Client: The target is a stress-response A/B barrel domain-containing protein from Actinomycetes.

Target sequence: MITHIALFKLKDGIERSSPSVVEAEKFARAVGSHVPELVDWRVGWNMVDRDISYDFAVIGVLPDLAALEKYQANAFHQESVQKWREISDWVVADLEDS

Starting nanobody, numbered sequentially: EVQLVESGGGLVQAGGSLRLSCAASGFTFSRAILTWYRQAPGKEREWVAAITPYSVTDYADSVKGRFTISRDNSKNTVYLQMNSLKPEDTAVYYCNVRVDYRYVGPKFYWGQGTQVTVSS

The predicted pose of the binder on its target:
Amino acid sequence: MITHIALFKLKDGIERSSPSVVEAEKFARAVGSHVPELVDWRVGWNMVDRDISYDFAVIGVLPDLAALEKYQANAFHQESVQKWREISDWVVADLEDS
Amino acid sequence: EVQLVESGGGLVQAGGSLRLSCAASGFTFSRAILTWYRQAPGKEREWVAAITPYSVTDYADSVKGRFTISRDNSKNTVYLQMNSLKPEDTAVYYCNVRVDYRYVGPKFYWGQGTQVTVSS
Repeated sequence: MITHIALFKLKDGIERSSPSVVEAEKFARAVGSHVPELVDWRVGWNMVDRDISYDFAVIGVLPDLAALEKYQANAFHQESVQKWREISDWVVADLEDS
Repeated sequence: EVQLVESGGGLVQAGGSLRLSCAASGFTFSRAILTWYRQAPGKEREWVAAITPYSVTDYADSVKGRFTISRDNSKNTVYLQMNSLKPEDTAVYYCNVRVDYRYVGPKFYWGQGTQVTVSS
């Protein structure tokens, strides 16, 4: 099992209420139902504001590297990534289960 | 300095075949995700096919079984073999690359496109 984690930080001057963020959030929340290889999918906004905090996070669970590659190739996921690209920067970690 | 140059488009009769090529430079090709998109007149750009660094592929339902995406890392080139072409495949075909940047995330780059016209 692979746990895929992405932490997003909105670009300067972009607010959560803006139409581009509302649309990007809608896509991110829908990824779990559009990528059959995902075993689990969780997303959410940061609730504790610290200097090291990111703004939005996604967590996906995938069975193996082949599934992770299918996730990366998936059309709906790629569209979501392109929307987030316009409004944010982010970092990724892929964890191997125990 | 990322560059993508598509070629291989043209006019073909329905049922025919074309092979598109996209020559790439300015990034580590072997680590990139390459994608073909197309845009017909008056329509939104449509995702067609993607290939990952480990050659895992995915296709739009409308092209499955007819189109094959492939890559040649030694030539920094991605291909789209299009068989059994239909008039509805008429579009400008664009090469797209996802390049990952540490601490920023992925950025996407586009070629200029190549016209494919399928006559009935």

Consultant: All structures and binding changes here come from computer predictions for each variant, and none is measured.

Client: The first candidate is P53->D, in the binder's CDR2, where proline only grazes target E69. True or false: it binds about as well as the starting design?

Consultant: False; it is predicted to bind far worse, and no reliable pose emerges. Aspartate may repel E69, and losing proline may loosen the loop. The starting design is the current lead.

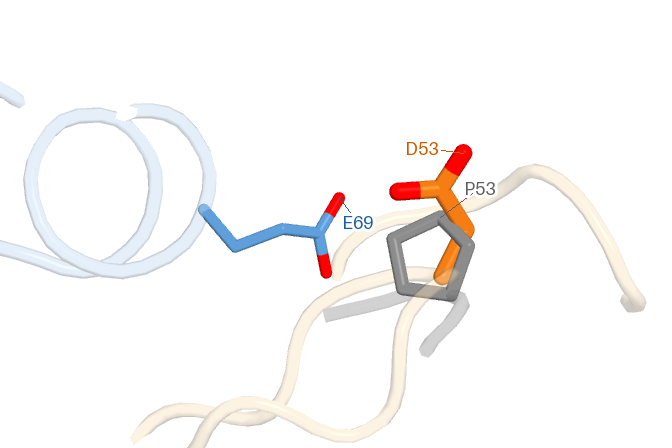
P53->D beside target E69, with the old side chain gray, the new one orange and target residues blue. These views use one predicted model apiece and draw its polar contacts as dashes; the description keeps to bonds found in a majority of the models.

Client: Binder T52 hydrogen-bonds to target E69 and packs against E69 and A73. Does T52->N favor or disfavor complex formation?

Consultant: It is strongly disfavored in the prediction, with no trustworthy pose. Asparagine can hydrogen-bond too, but probably lacks the compact, branched shape that suits this spot.

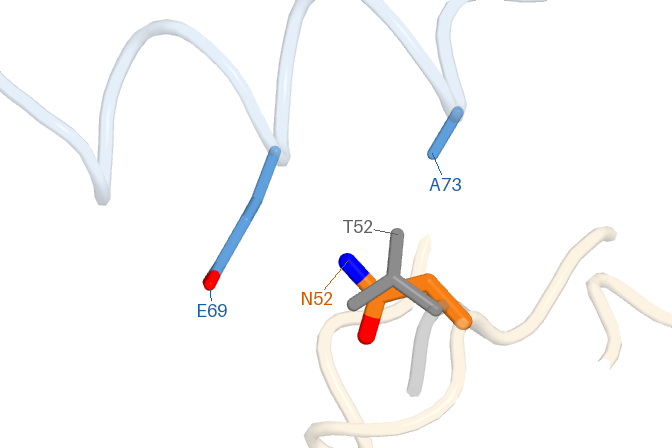
T52->N with target E69 and A73.

Client: Take Y54->R/D58->P/P106->A. In CDR2, Y54 rests on target E69 with a backbone hydrogen bond, and D58 brushes K70, A73 and N74. In CDR3, P106 packs against target W90 and bonds to R85 through its backbone. How does this rank against the current lead?

Consultant: Far below it in predicted binding. The pose is uncertain, and with both loops altered, no single change can be blamed.

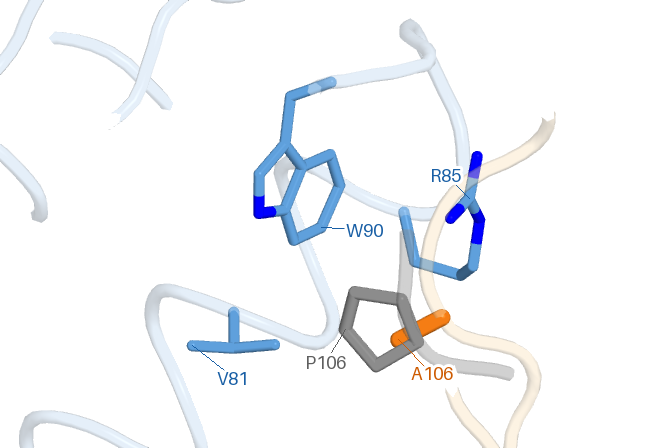
P106->A with target V81, R85 and W90.

Client: Y54->R/D58->P/Y103->H repeats those CDR2 changes and replaces Y103, which lightly touches target D89, W90 and V91. Does it improve or spoil binding?

Consultant: It is predicted to spoil it badly, again without a dependable pose. The shared CDR2 pair comes under suspicion, though neither member is isolated.

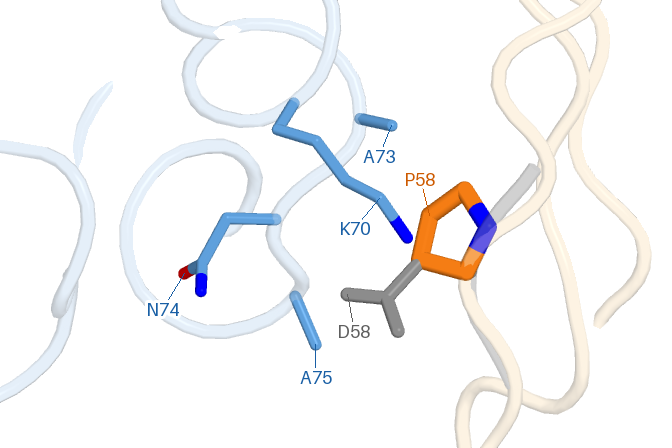
D58->P with target K70, A73, N74 and A75.

Client: CDR3's F108 packs against target V81 and Q82. Does F108->L gain or lose affinity?

Consultant: It loses a great deal of predicted affinity, and no convincing complex forms. Leucine is also hydrophobic, so the broad, flat ring is probably what this stretch of target helix needs.

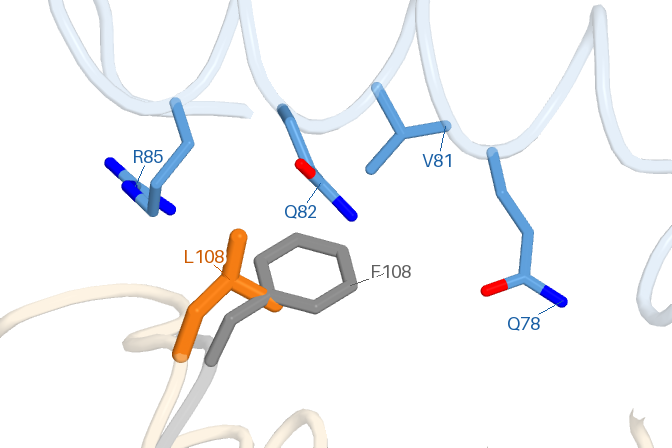
F108->L with target Q78, V81, Q82 and R85.

Client: Consider Y103->H/V104->S. Y103 skims target D89, W90 and V91, while V104's backbone hydrogen-bonds to R85 and to W90's backbone. Is binding about equal to the current lead's?

Consultant: No, it is predicted to be worse. H103 keeps the light contacts, and S104 keeps both backbone bonds while adding packing against target D89. The contacts explain neither the loss nor which change causes it.

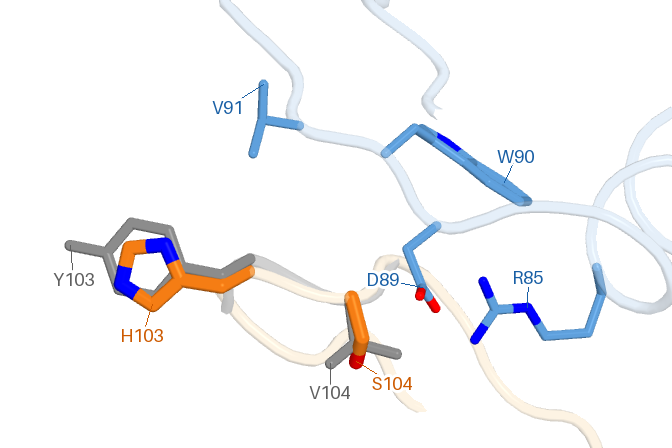
Y103->H/V104->S with target R85, D89, W90 and V91.

Client: Y103->I changes only that tyrosine at the edge of the target's strand. Is complex formation favored?

Consultant: It is heavily disfavored in the model, although isoleucine grazes the same target residues. Tyrosine may support CDR3's shape in a way the contacts don't show, which would also fit the histidine result.

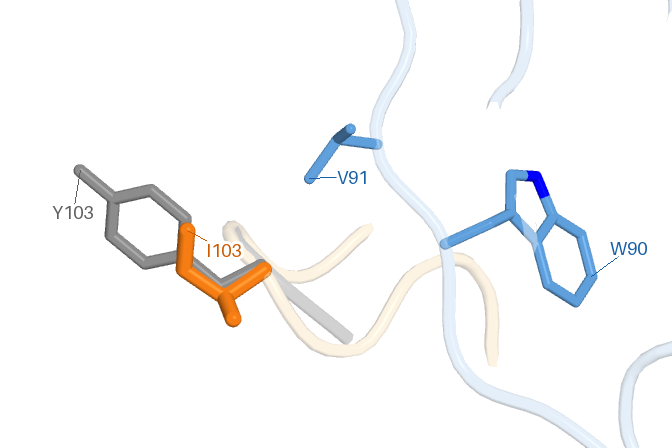
Y103->I with target W90 and V91.

Client: In S55->Y/V104->E, S55 has no lasting target contact, and V104 makes its backbone bonds to target R85 and W90. Where does this candidate rank?

Consultant: Below the current lead, by prediction. Y55 still makes no steady contact, and E104 keeps the backbone bonds but brings negative charge close to target D89. Binder D58 gains packing against target A73, while Y54 loses its backbone bond to E69. Repulsion from D89 is plausible, though Y55 may contribute.

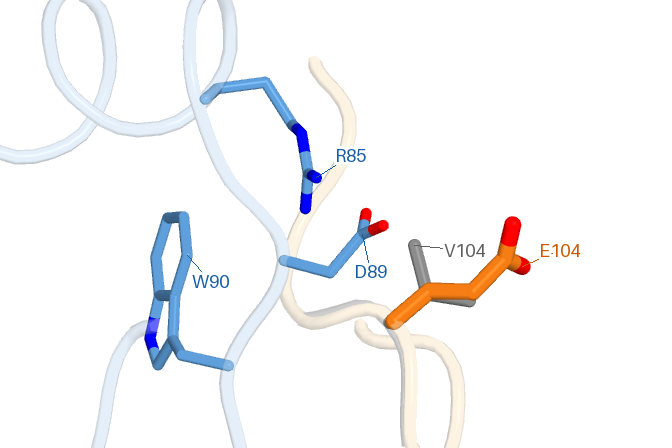
V104->E with target R85, D89 and W90.

Client: Next is I33->Y/R98->W/V104->S. CDR1's I33 packs against target Q72, CDR3's R98 hydrogen-bonds to Q72, and V104 holds R85 and W90 by its backbone. Does this help or harm binding?

Consultant: It is predicted to help, and becomes the current lead. Y33 still packs against Q72, W98 lies against target Q78 and V81, and S104 adds a hydrogen bond to D89 while keeping its backbone bonds. Framework W47 gains a bond to Q78, and Y54 loses its backbone bond to E69. The tryptophan's packing and the serine's bond could both help, but their shares are unknown.

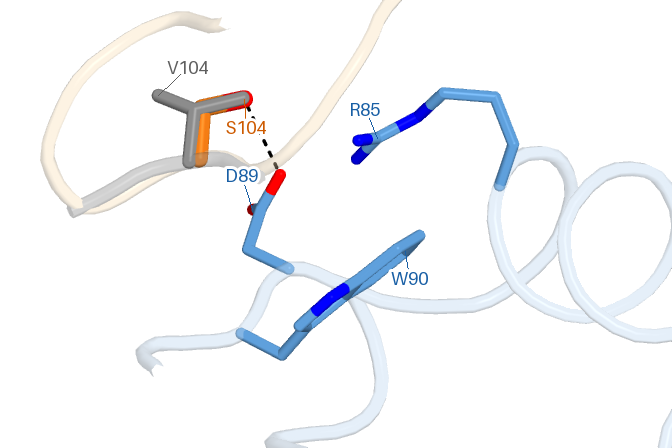
V104->S with target R85, D89 and W90.

Client: Now Y33->W/D58->E/F108->L. Y33 sits against target Q72, D58 brushes K70, A73 and N74, and F108 covers V81, Q82 and R85. Is affinity gained or lost?

Consultant: Much of the predicted affinity is lost, and the pose is unreliable. F108->L was already very damaging alone and may account for this, so little can be concluded about the other changes.

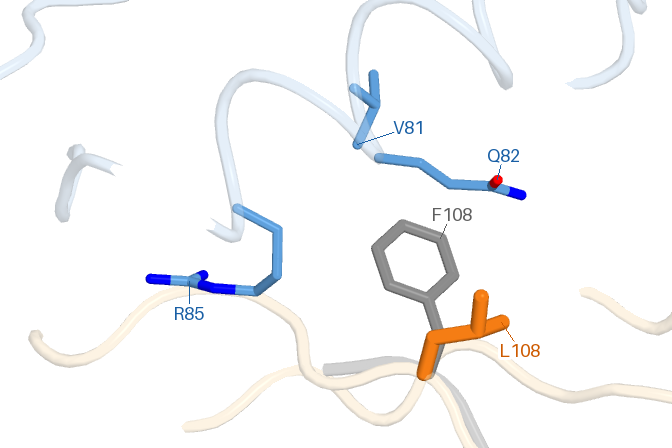
F108->L with target V81, Q82 and R85.

Client: Y33->I restores the original residue where tyrosine packs against target Q72. True or false: binding stays about the same?

Consultant: False; predicted binding improves, making this the current lead, with W98 and S104 retained. I33 packs against Q72, and binder Y54 regains its backbone bond to E69. The smaller side chain may let neighboring CDR2 settle better. The earlier gain apparently came despite the tyrosine.

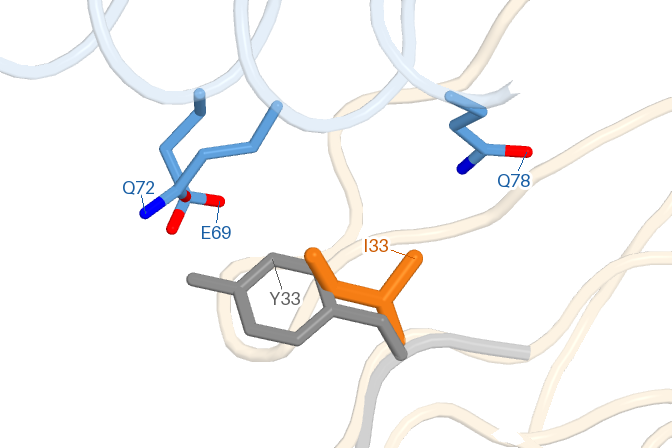
Y33->I with target E69, Q72 and Q78.

Client: In Y54->R/D58->Y/W98->G, Y54 has its packing and backbone bond with target E69, D58 grazes K70, A73 and N74, and W98 lies against Q78 and V81. Is the complex favored or disfavored?

Consultant: Strongly disfavored, the prediction says. R54 packs against E69 without the backbone bond or a salt bridge, Y58 packs against K70 and A73, and G98 makes no steady contact. Binder I33 and S104 gain packing against target A73 and D89 respectively, but A50 loses A73, and V56 loses E69 and K70. CDR2 seems to sit differently, and glycine may slacken CDR3, though the effects can't be separated.

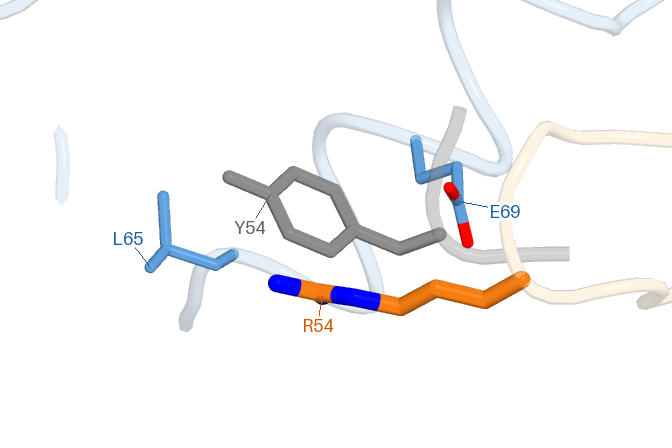
Y54->R with target L65 and E69.

Client: CDR3's K107 makes only slight contact with target R85. How does K107->E rank against the current lead?

Consultant: About level in predicted binding, so it is not carried forward. E107 packs against R85 and forms a salt bridge, while binder S104 trades its hydrogen bond to D89 for packing. That trade, or the cost of taking charges out of water, may cancel the benefit.

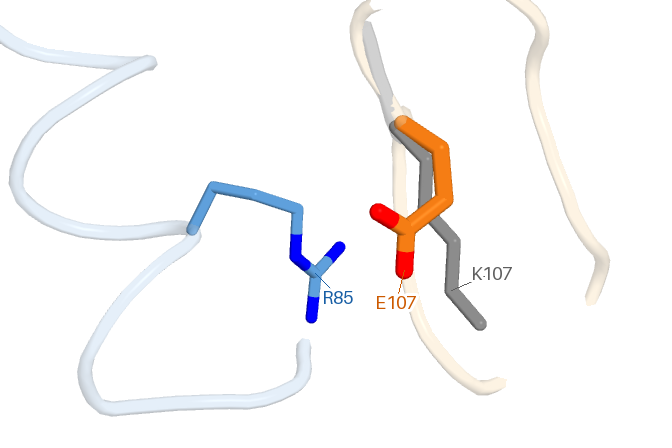
K107->E with target R85.

Client: Take T52->H/G105->Y. T52 packs against and hydrogen-bonds to target E69, and G105 pairs backbone to backbone with W90. Does binding improve or suffer?

Consultant: It is predicted to suffer severely, with no credible pose. Histidine may be too bulky beside E69, and tyrosine may disturb a backbone shape that glycine permits. Either could be enough.

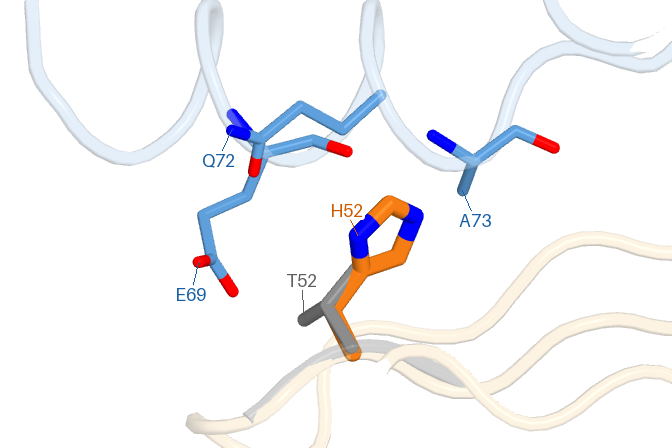
T52->H with target E69, Q72 and A73.

Client: What about P106->A/K107->E? P106 packs against target W90 and has a backbone bond to R85, which K107 only brushes. Does affinity rise or fall?

Consultant: Predicted affinity rises, and this becomes the current lead. A106 preserves proline's contacts, and E107 packs against R85 with a salt bridge. Since K107->E alone was neutral, alanine seems to matter, by itself or by letting the loop accommodate that bridge. The gain comes despite lost hydrogen bonds from binder W47, Y54 and S104 to target Q78, E69 and D89 respectively.

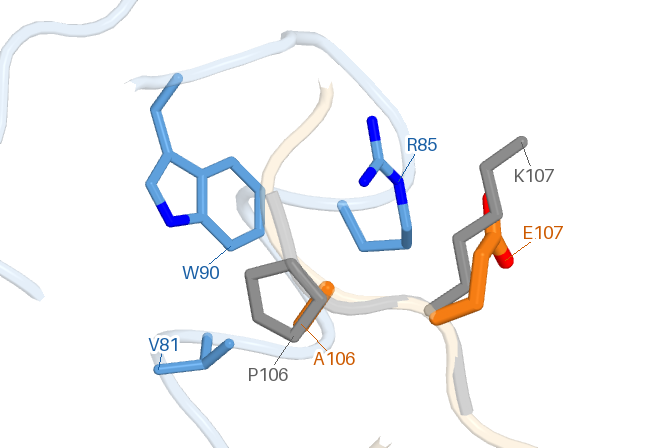
P106->A/K107->E with target V81, R85 and W90.

Client: Consider Y54->K/W98->G/S104->D. Y54 rests on target E69, W98 packs against H77, Q78 and V81, and S104's backbone bonds to R85 and W90. Does this bind about as well as the current lead?

Consultant: No, it is predicted to bind far worse, and its pose is uncertain. Aspartate could repel target D89, as suspected for glutamate, and glycine could again loosen CDR3. None of the changes is isolated.

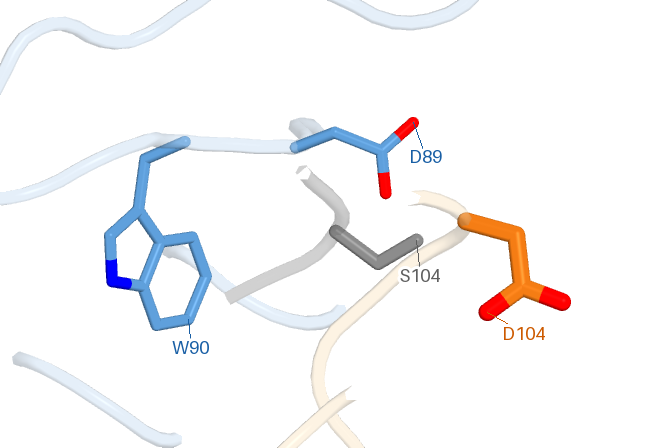
S104->D with target D89 and W90.

Client: In Y54->S/D58->P/W98->P, Y54 packs against target E69, D58 skims K70, A73 and N74, and W98 covers H77, Q78 and V81. Is complex formation favored or disfavored?

Consultant: Favored in the prediction, so all these changes are kept. S54 hydrogen-bonds to E69 through both backbone and side chain, P58 just grazes A73, and P98 has no steady contact. Binder I33 gains packing against A73 and W47 regains its bond to Q78, while A50 loses A73, V56 loses E69 and T57 loses its backbone bond to K70.

Serine's hydroxyl suits the target's carboxylate, and the prolines may stiffen the binder, but no change earns the credit alone. Evidently P58 can be tolerated, and W98's packing is dispensable here.

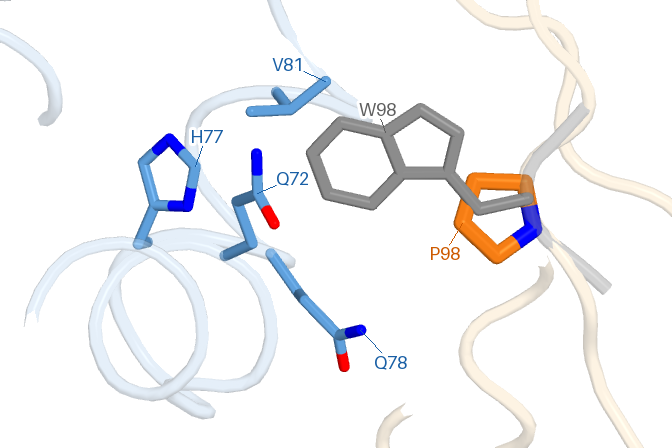
W98->P with target Q72, H77, Q78 and V81.

Client: Which design is best overall?

Consultant: That last candidate, which has a confidently modelled interface and is predicted to bind far better than the start. It carries Y54->S/D58->P/R98->P/V104->S/P106->A/K107->E.

Final sequence: EVQLVESGGGLVQAGGSLRLSCAASGFTFSRAILTWYRQAPGKEREWVAAITPSSVTPYADSVKGRFTISRDNSKNTVYLQMNSLKPEDTAVYYCNVPVDYRYSGAEFYWGQGTQVTVSS

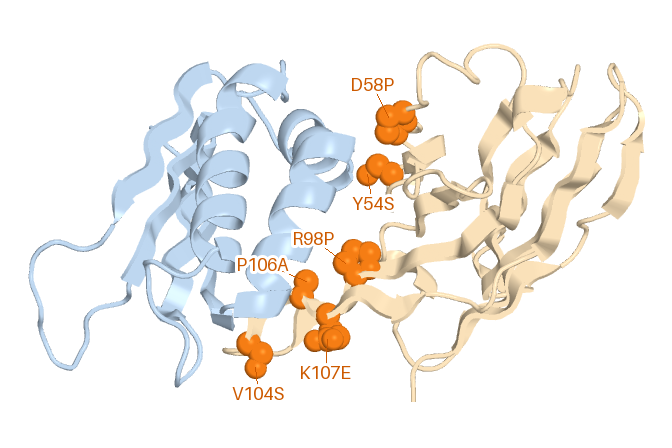
The final complex, with the target pale blue, the binder pale orange and side chains that differ from the start as orange spheres.

Client: What does this target want from a binder?

Consultant: Around target E69, the predictions favor small hydroxyl side chains, T52 and S54, with P53 between them and V56 against target K70. Isoleucine is preferred to tyrosine at binder position 33, against target Q72 and A73. Binder T35, W47 and Y37 hydrogen-bond to target Q78 and Q82, though they were never varied, and F108 supplies an aromatic ring against V81 and Q82.

At the target's strand, the predictions favor backbone pairing with W90 through S104 and G105, followed by A106 together with an acidic E107 facing target R85. Y103 is worth keeping despite its light contact.

The single changes to avoid are asparagine at binder position 52, aspartate at 53, isoleucine at 103 and leucine at 108. Basic residues at 54, glycine at 98 and acidic residues at 104 also fare poorly in the predictions, but appear only in combinations, so the case against them is less certain.